Side-chain swaps in a minibinder against TnpV

The target is the TnpV protein from the Terrabacteria group.

Target sequence: MKEGNKKGTINKYGMLRLDYLKAHKKALYTTLLMKDELNNHLVSVSKNAENLLNNLMESYKKSDEKLSEKSKETNQIEWAKIMNNYKITAEEIILNELIYTENV

Starting binder: STLQEQIQRLINEIDRRLRRLVLTDAQKRRLDRLIRRLTEAGKDGDQRAKRALEFILEQVKEVEAKPNPSVEDIDEILDFIQIFTNIFEAAQ

The two are predicted to dock like this:
């Protein structure tokens, strides 16, 4: 579901950032809200997180033969398990670098 | 009710809940000053101010829920309200 304003879309990572700000960075949250900058910040985080996820997942696919298109065709269940494991790793990086951070 | 009435009700509720806590005389005087400033700024408040006051009320309720809020707990929420009040006045 789209949560952003006319300037873009807030995805699940943007919503996680909002939750983090409200729980752990209350003064920053209030400042961004009163300056009318909150939605722009959440859209920016959403976009940066999606870009990082895509870049990491492409890198994993290039470096691991078990994620090849051939492997997908011949062993789809194992392919999906390995992809999910990489996605968990990528999301850990995203959370630590972009979501649970002191930086604006 | 109007947006201004909603804003004033939020300010009044914040005030009432904080006064239920055990406040030092200094904290009581500080609260008096902050509420007067918020009331005046609130006459020109908008939906952003309302959303921020609702968030502040949530934080006040969290402090109120503690079994024995410390002087530091109360100073922290008053510091937060003061930061908001400064921003709110500057936005006018």
């Amino acid at each position: 579901m789209k949560e952003g304003n006319k300037k873009g879309t807030i995805n699940k990572y943007g919503m996680l950032r909002l939750d983090y700000l409200k729980a752990h960075k209350k003064a920053l949250y209030t400042t961004l809200l009163m300056k009318d900058e909150l939605n722009n910040h959440l859209v920016s985080v959403s976009k940066n997180a999606e870009n990082l996820l895509n870049n990491l997942m492409e890198s994993y696919k290039k470096s691991d033969e078990k994620l090849s298109e051939k492997s997908k065709e011949t062993n789809q269940i194992e392919w999906a398990k390995i992809m999910n494991n990489y996605k968990i790793t990528a999301e850990e990086i995203i959370l630590n670098e972009l979501i649970y951070t002191e930086n604006v | 009710s109007t947006l201004q009435e909603q804003i004033q009700r939020l300010i009044n509720e914040i005030d009432r809940r904080l006064r239920r806590l055990v406040l030092t005389d200094a904290q009581k005087r500080r609260l008096d000053r902050l509420i007067r400033r918020l009331t005046e700024a609130g006459k020109d408040g908008d939906q952003r101010a309302k959303r921020a006051l609702e968030f502040i009320l949530e934080q006040v309720k969290e402090v109120e829920a503690k079994p024995n809020p410390s002087v530091e707990d109360i100073d922290e929420i008053l510091d937060f309200i003061q930061i908001f009040t400064n921003i709110f006045e500057a936005a006018q």

All structures and binding outcomes here were computed, not measured.

The first candidate was A49E/F55I. In the starting design, the initial parent, Ala49 grazed target Met34, while Phe55 lay against target Lys22, Lys26 and Tyr29. Our model estimated that the pair diminished binding. No reliable pose emerged, but isoleucine may cover the tyrosine and lysine stems less well than a flat ring.

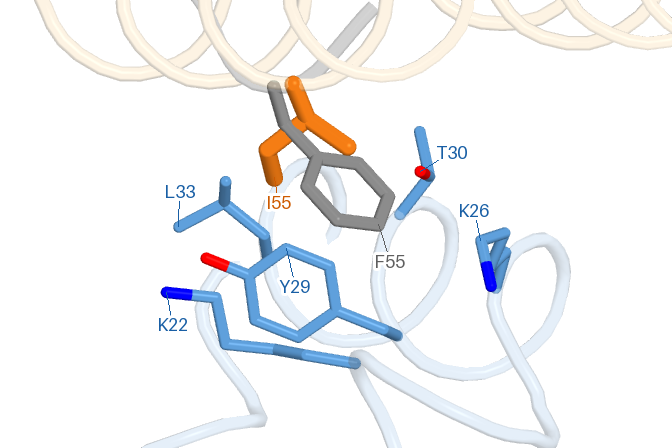
F55I overlaid on the parent's pose, with the old side chain gray, the new one orange, and target residues including Lys22, Lys26 and Tyr29 blue. In every panel, a dashed line is a polar contact in that particular model; a bond that most other predictions lack is treated as absent in the text.

F55L/F88M replaced that same ring along with binder Phe88, which rested on target Met34. A note on this pair: it weakened predicted affinity. Its placement was uncertain, though the result hinted that hydrophobicity alone was not enough at one or both positions.

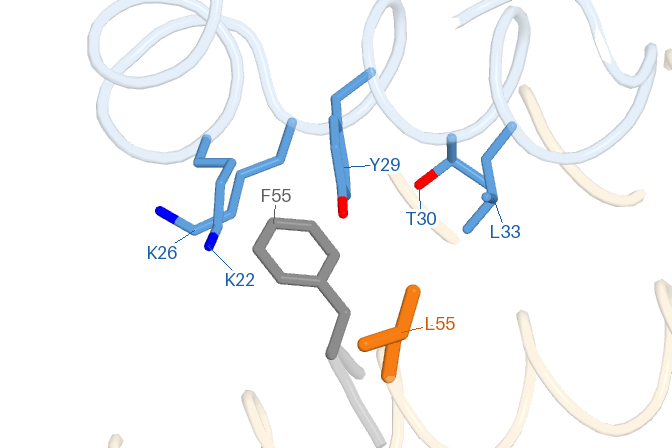
F55L beside target Lys22, Lys26 and Tyr29.

A52E/F84S changed binder Ala52, which touched target Met34, and Phe84, which covered target Thr30 and Met34. This variant was predicted to bind about as strongly, so the parent stayed. Glu52 hydrogen-bonded to Thr30, Ser84 hardly reached it, and binder Glu58 gained a salt bridge to target Lys22. New polar contacts may have offset lost packing.

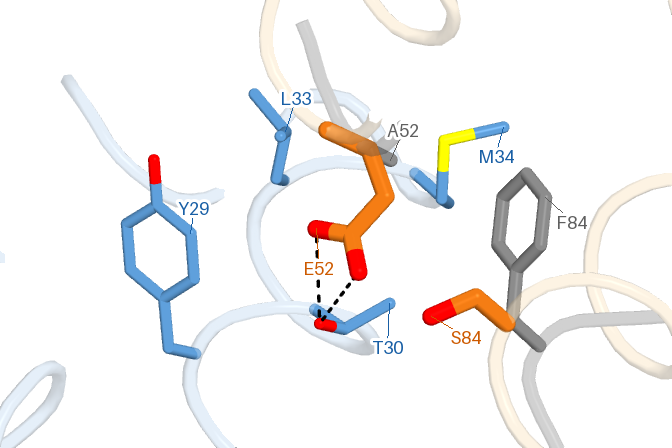
A52E/F84S near target Thr30, Leu33 and Met34.

R51F/F84L swapped binder Arg51, which leaned on target Leu33, and again Phe84. Here's what that did in the model: it lowered affinity. Without a dependable pose, the loss could not be traced to either swap.

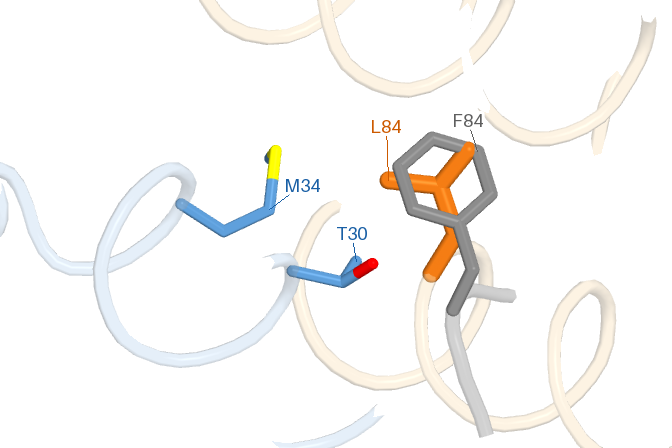
F84L facing target Thr30 and Met34.

F55Q/E62D made binder position 55 polar and shortened Glu62, which skimmed target Lys26. In predicted binding against the parent, the advantage went to the parent. The complex was unresolved, but glutamine was plausibly a poor match for the nonpolar surface under the ring.

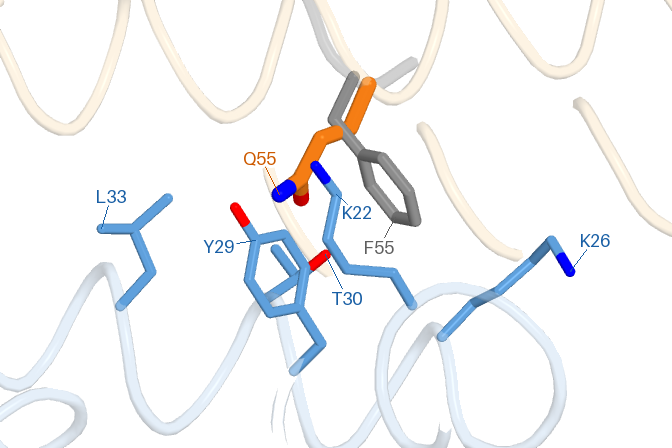
F55Q laid onto the parent's pose, by target Lys22, Lys26 and Tyr29.

R51E/F88I reversed the binder's charge next to target Leu33 and replaced a ring on target Met34. Our model estimated that these swaps reduced binding. It offered no trustworthy geometry, so either the charge or the altered shape could have been responsible.

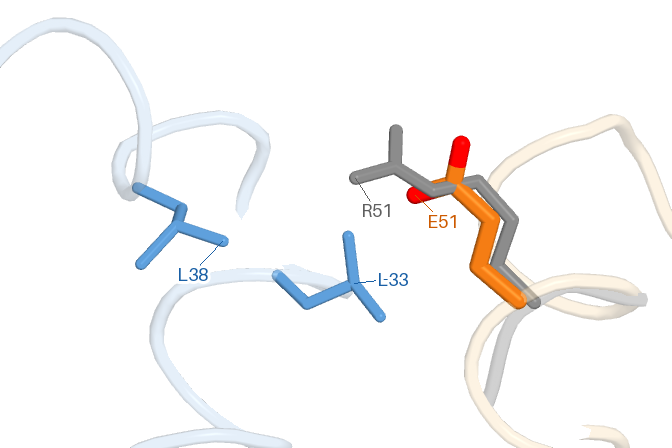
R51E with target Leu33 and Leu38.

R48K/F55R changed binder Phe55 and Arg48, which hydrogen-bonded to the backbone of target Met34 and touched Asp36. The note on this candidate: modelled affinity weakened. No clear binding mode appeared. Arginine at 55 may have been repelled by the target's lysines, and lysine at 48 may have missed the backbone bond.

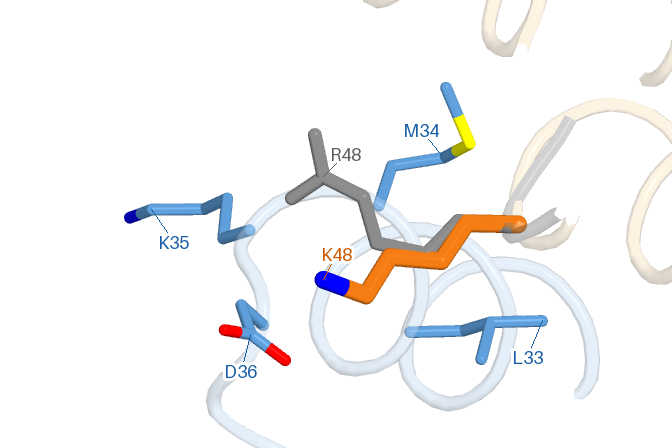
R48K superimposed on the parent's pose, near target Met34, Lys35 and Asp36.

F80L/I87F altered the binder's fourth helix, where Phe80 contacted target Lys26, Ala27 and Thr30, and Ile87 contacted target Thr31 and Met34. This variant was predicted to bind far more strongly and became the parent. Leu80 kept Lys26 and Ala27, while Phe87 spanned Met34 and target Lys35. Binder Gln59 gained a hydrogen bond to Lys26, and binder Glu76 and Ile83 settled against Lys26 and Ala27 respectively, although Phe84 left Thr30. Moving bulk along the helix probably seated it better, but neither swap was tested alone.

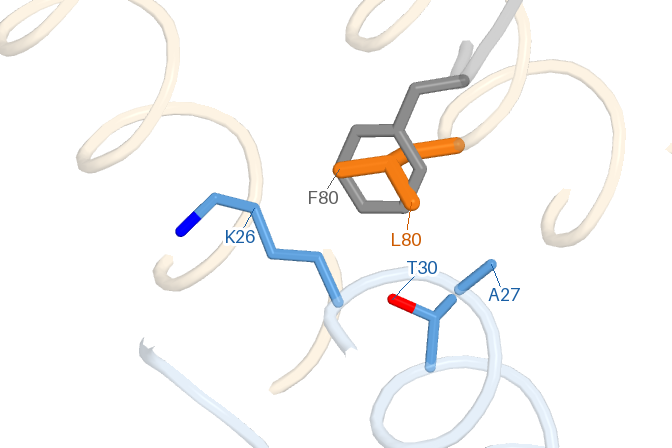
F80L against target Lys26, Ala27 and Thr30.

E58V/L80Q replaced binder Glu58, only just touching target Lys22, and the new Leu80. Here's what it did to computed affinity: it lowered it sharply. There was no firm pose to inspect, but burying a polar amide against target Ala27 could have been costly.

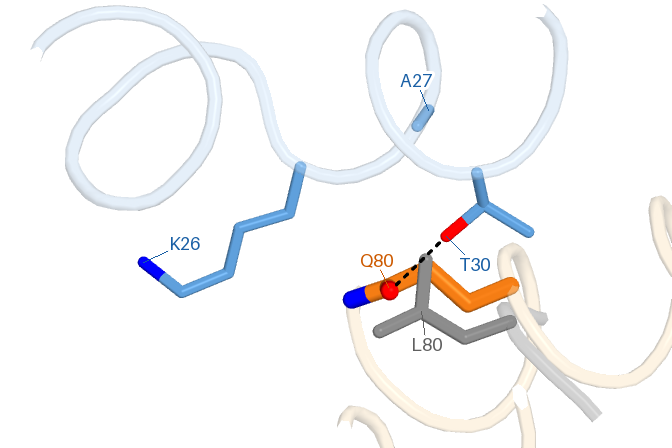
L80Q beside target Lys26, Ala27 and Thr30.

E62M/L80F changed binder Glu62, at the fringe of target Lys26, and restored the ring at 80. Set against the parent, the predicted advantage lay heavily with the parent. The pose was uncertain. Rings at both 80 and 87 may have crowded the helix, though Met62 could also have been to blame.

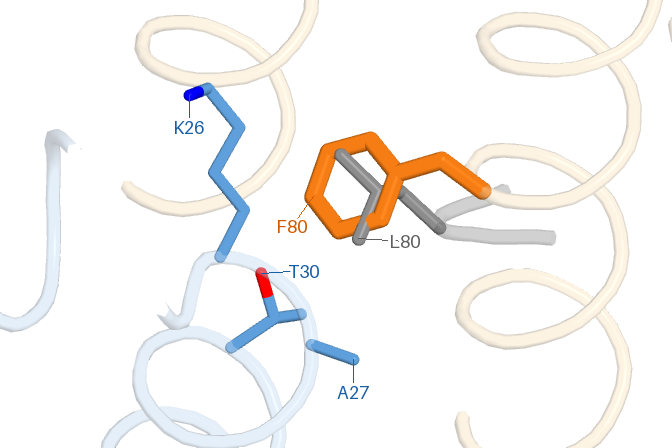
L80F next to target Lys26, Ala27 and Thr30.

F55L/E58D shortened two binder residues near target Lys22, the well-packed Phe55 and the peripheral Glu58. Our model estimated that this greatly diminished binding. No convincing complex formed, which again suggested that leucine could not stand in for the ring.

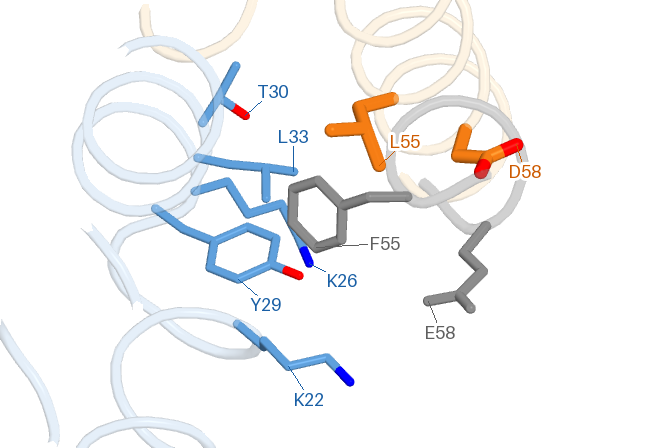
F55L/E58D around target Lys22, Lys26 and Tyr29.

A49L/F88L changed binder Ala49, which had no stable target contact in this parent, and Phe88 on target Met34. A note on these swaps: they weakened expected affinity. Leu88 still met Met34 and Leu49 stayed unengaged. Binder Arg48 shifted its packing from Met34 to target Asp36, Leu80 lost target Ala27, and Phe84 regained target Thr30. These mixed changes did not clearly explain the loss.

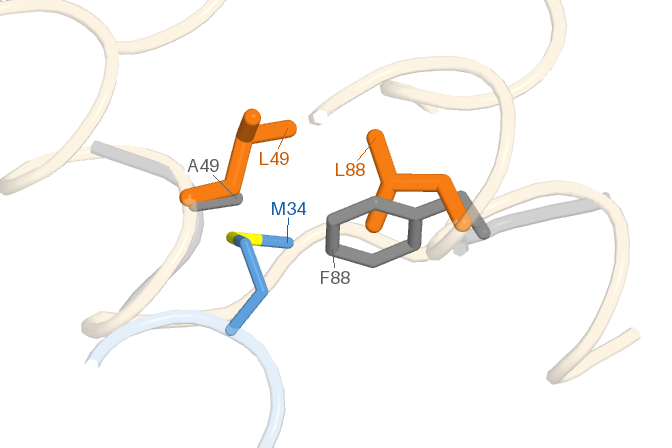
A49L/F88L with target Met34.

R33E/F84V reversed the charge of binder Arg33, on the second helix with no lasting target contact, and shrank Phe84, which lay on target Met34. The variant was predicted to bind much more strongly and took over as parent. Val84 still touched Met34, and Glu33 stayed off the interface. Binder Arg51 gained a salt bridge to target Glu3, Arg48 reached target Asp36, and Phe87 added target Thr31, while Phe88 left Met34. A smaller residue at 84 may have let its neighbours settle, though a longer-range charge effect from Glu33 remained possible.

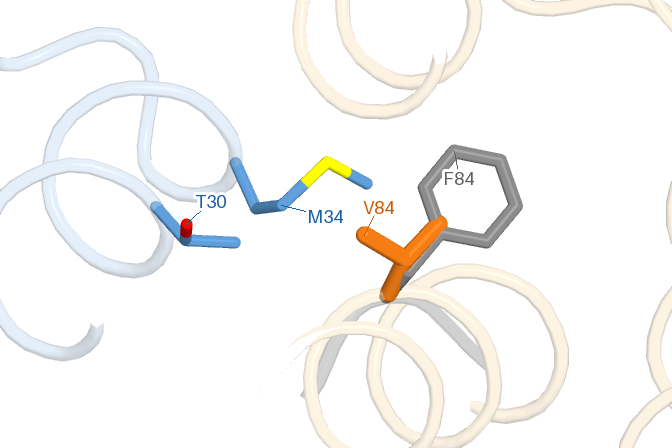
F84V by target Thr30 and Met34.

I83V/V84L trimmed binder Ile83, which sat on target Ala27 and Thr30, and enlarged Val84 over Met34. Candidate versus parent in modelled binding: advantage to the parent. Val83 lost Ala27, Leu84 kept Met34, and Phe88 returned to it, but the salt bridge to target Glu3 disappeared. The redistributed bulk may have nudged the binder out of position.

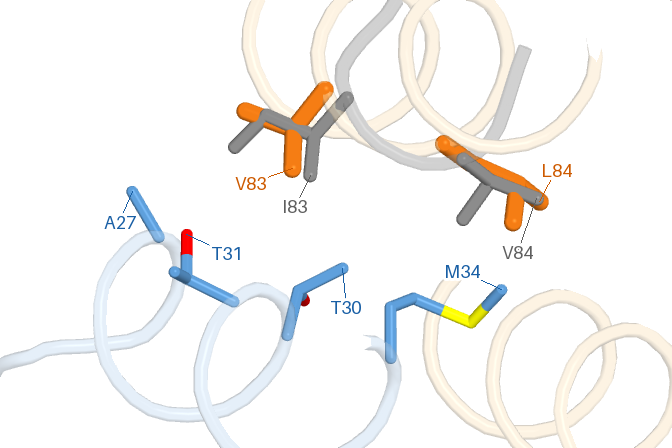
I83V/V84L against target Ala27, Thr30, Thr31 and Met34.

R48V/I83E replaced binder Arg48, which engaged target Met34 and Asp36, and put a charge in place of Ile83. Here's what followed: predicted affinity fell steeply. Val48 touched Met34 but could not supply the hydrogen bond to its backbone. Glu83 kept target Ala27 and hydrogen-bonded to Thr31, yet the Glu3 bridge and some packing by binder Leu80 and Phe87 vanished. The new bond apparently could not repay those losses.

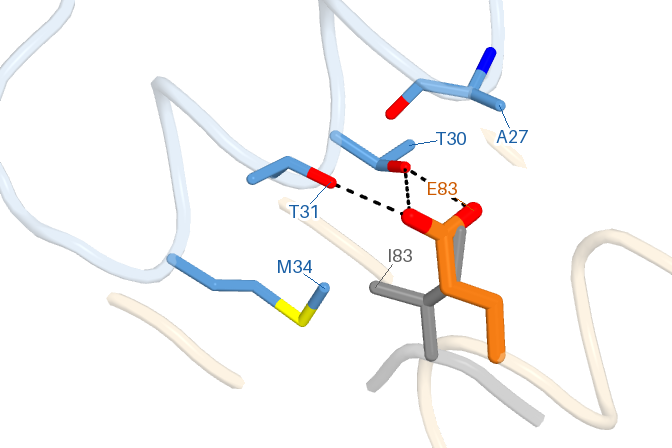
I83E among target Ala27, Thr30, Thr31 and Met34.

A52V/F87Y enlarged binder Ala52, loosely adjacent to target Thr30, Leu33 and Met34, and added a hydroxyl to Phe87, which covered target Thr31, Met34 and Lys35. Our model estimated that the pair diminished binding. Val52 pressed on Leu33 and Met34, but Tyr87 lost Thr31, binder Val84 gave up Met34 as Phe88 regained it, and the Glu3 bridge broke. Extra bulk around Met34 may have disturbed the fit.

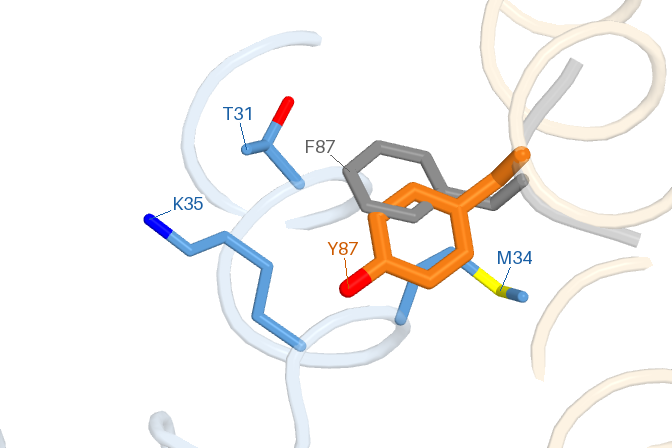
F87Y near target Thr31, Met34 and Lys35.

A52T/F55M changed the same alanine and binder Phe55, still on target Lys22, Lys26 and Tyr29. The note here: computed affinity weakened greatly. Thr52 met target Thr30, but Met55 lost Lys22, binder Arg48 lost its packing, and the Glu3 bridge was absent. A flexible chain probably could not replace the ring, and threonine may have added crowding.

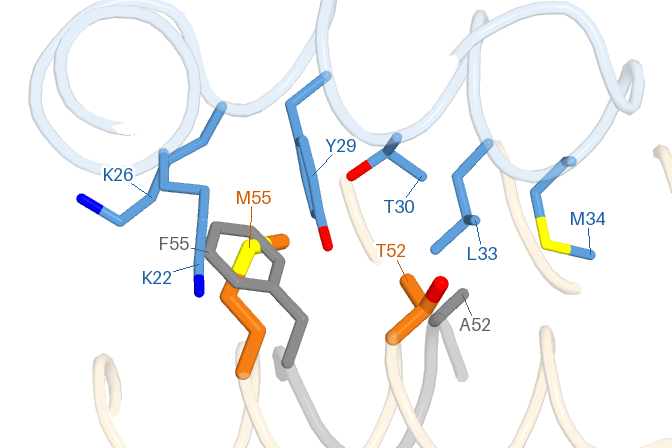
A52T/F55M with target Lys22, Lys26, Tyr29 and Thr30.

The best design overall carried R33E/F80L/F84V/I87F. It was predicted to bind far better than the start, with a confidently modelled interface.

Final binder: STLQEQIQRLINEIDRRLRRLVLTDAQKRRLDELIRRLTEAGKDGDQRAKRALEFILEQVKEVEAKPNPSVEDIDEILDLIQIVTNFFEAAQ

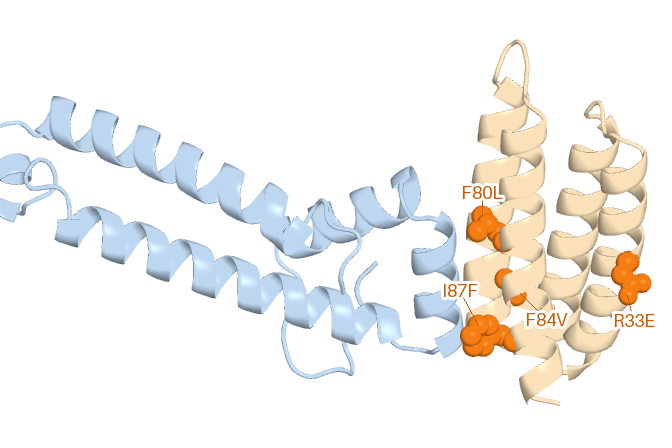
The whole final complex, with the target pale blue, the binder pale orange, and side chains that differ from the start as orange spheres.

For this target, the predictions favored a hydrophobic face on binder helices three and four, edged by polar contacts. On helix three, that meant Phe55 against target Lys22, Lys26 and Tyr29, Arg48 bonding to the target's Met34 backbone, Arg51 pairing with target Glu3, and Gln59 bonding to target Lys26. On helix four, Glu76 flanked target Lys26, the aliphatic Leu80 and Ile83 covered the target's Ala27 region, and a compact Val84 shared target Met34 with an aromatic Phe87. Binder Glu33 came along without a direct contact.

The predictions disfavored candidates that replaced Phe55, Arg48 or Arg51, put polar side chains at 80 or 83, or added bulk at 52, 84 or 87 in the final arrangement. Because swaps always came in pairs, these preferences are inferences, with the ring at 55 the most consistently supported.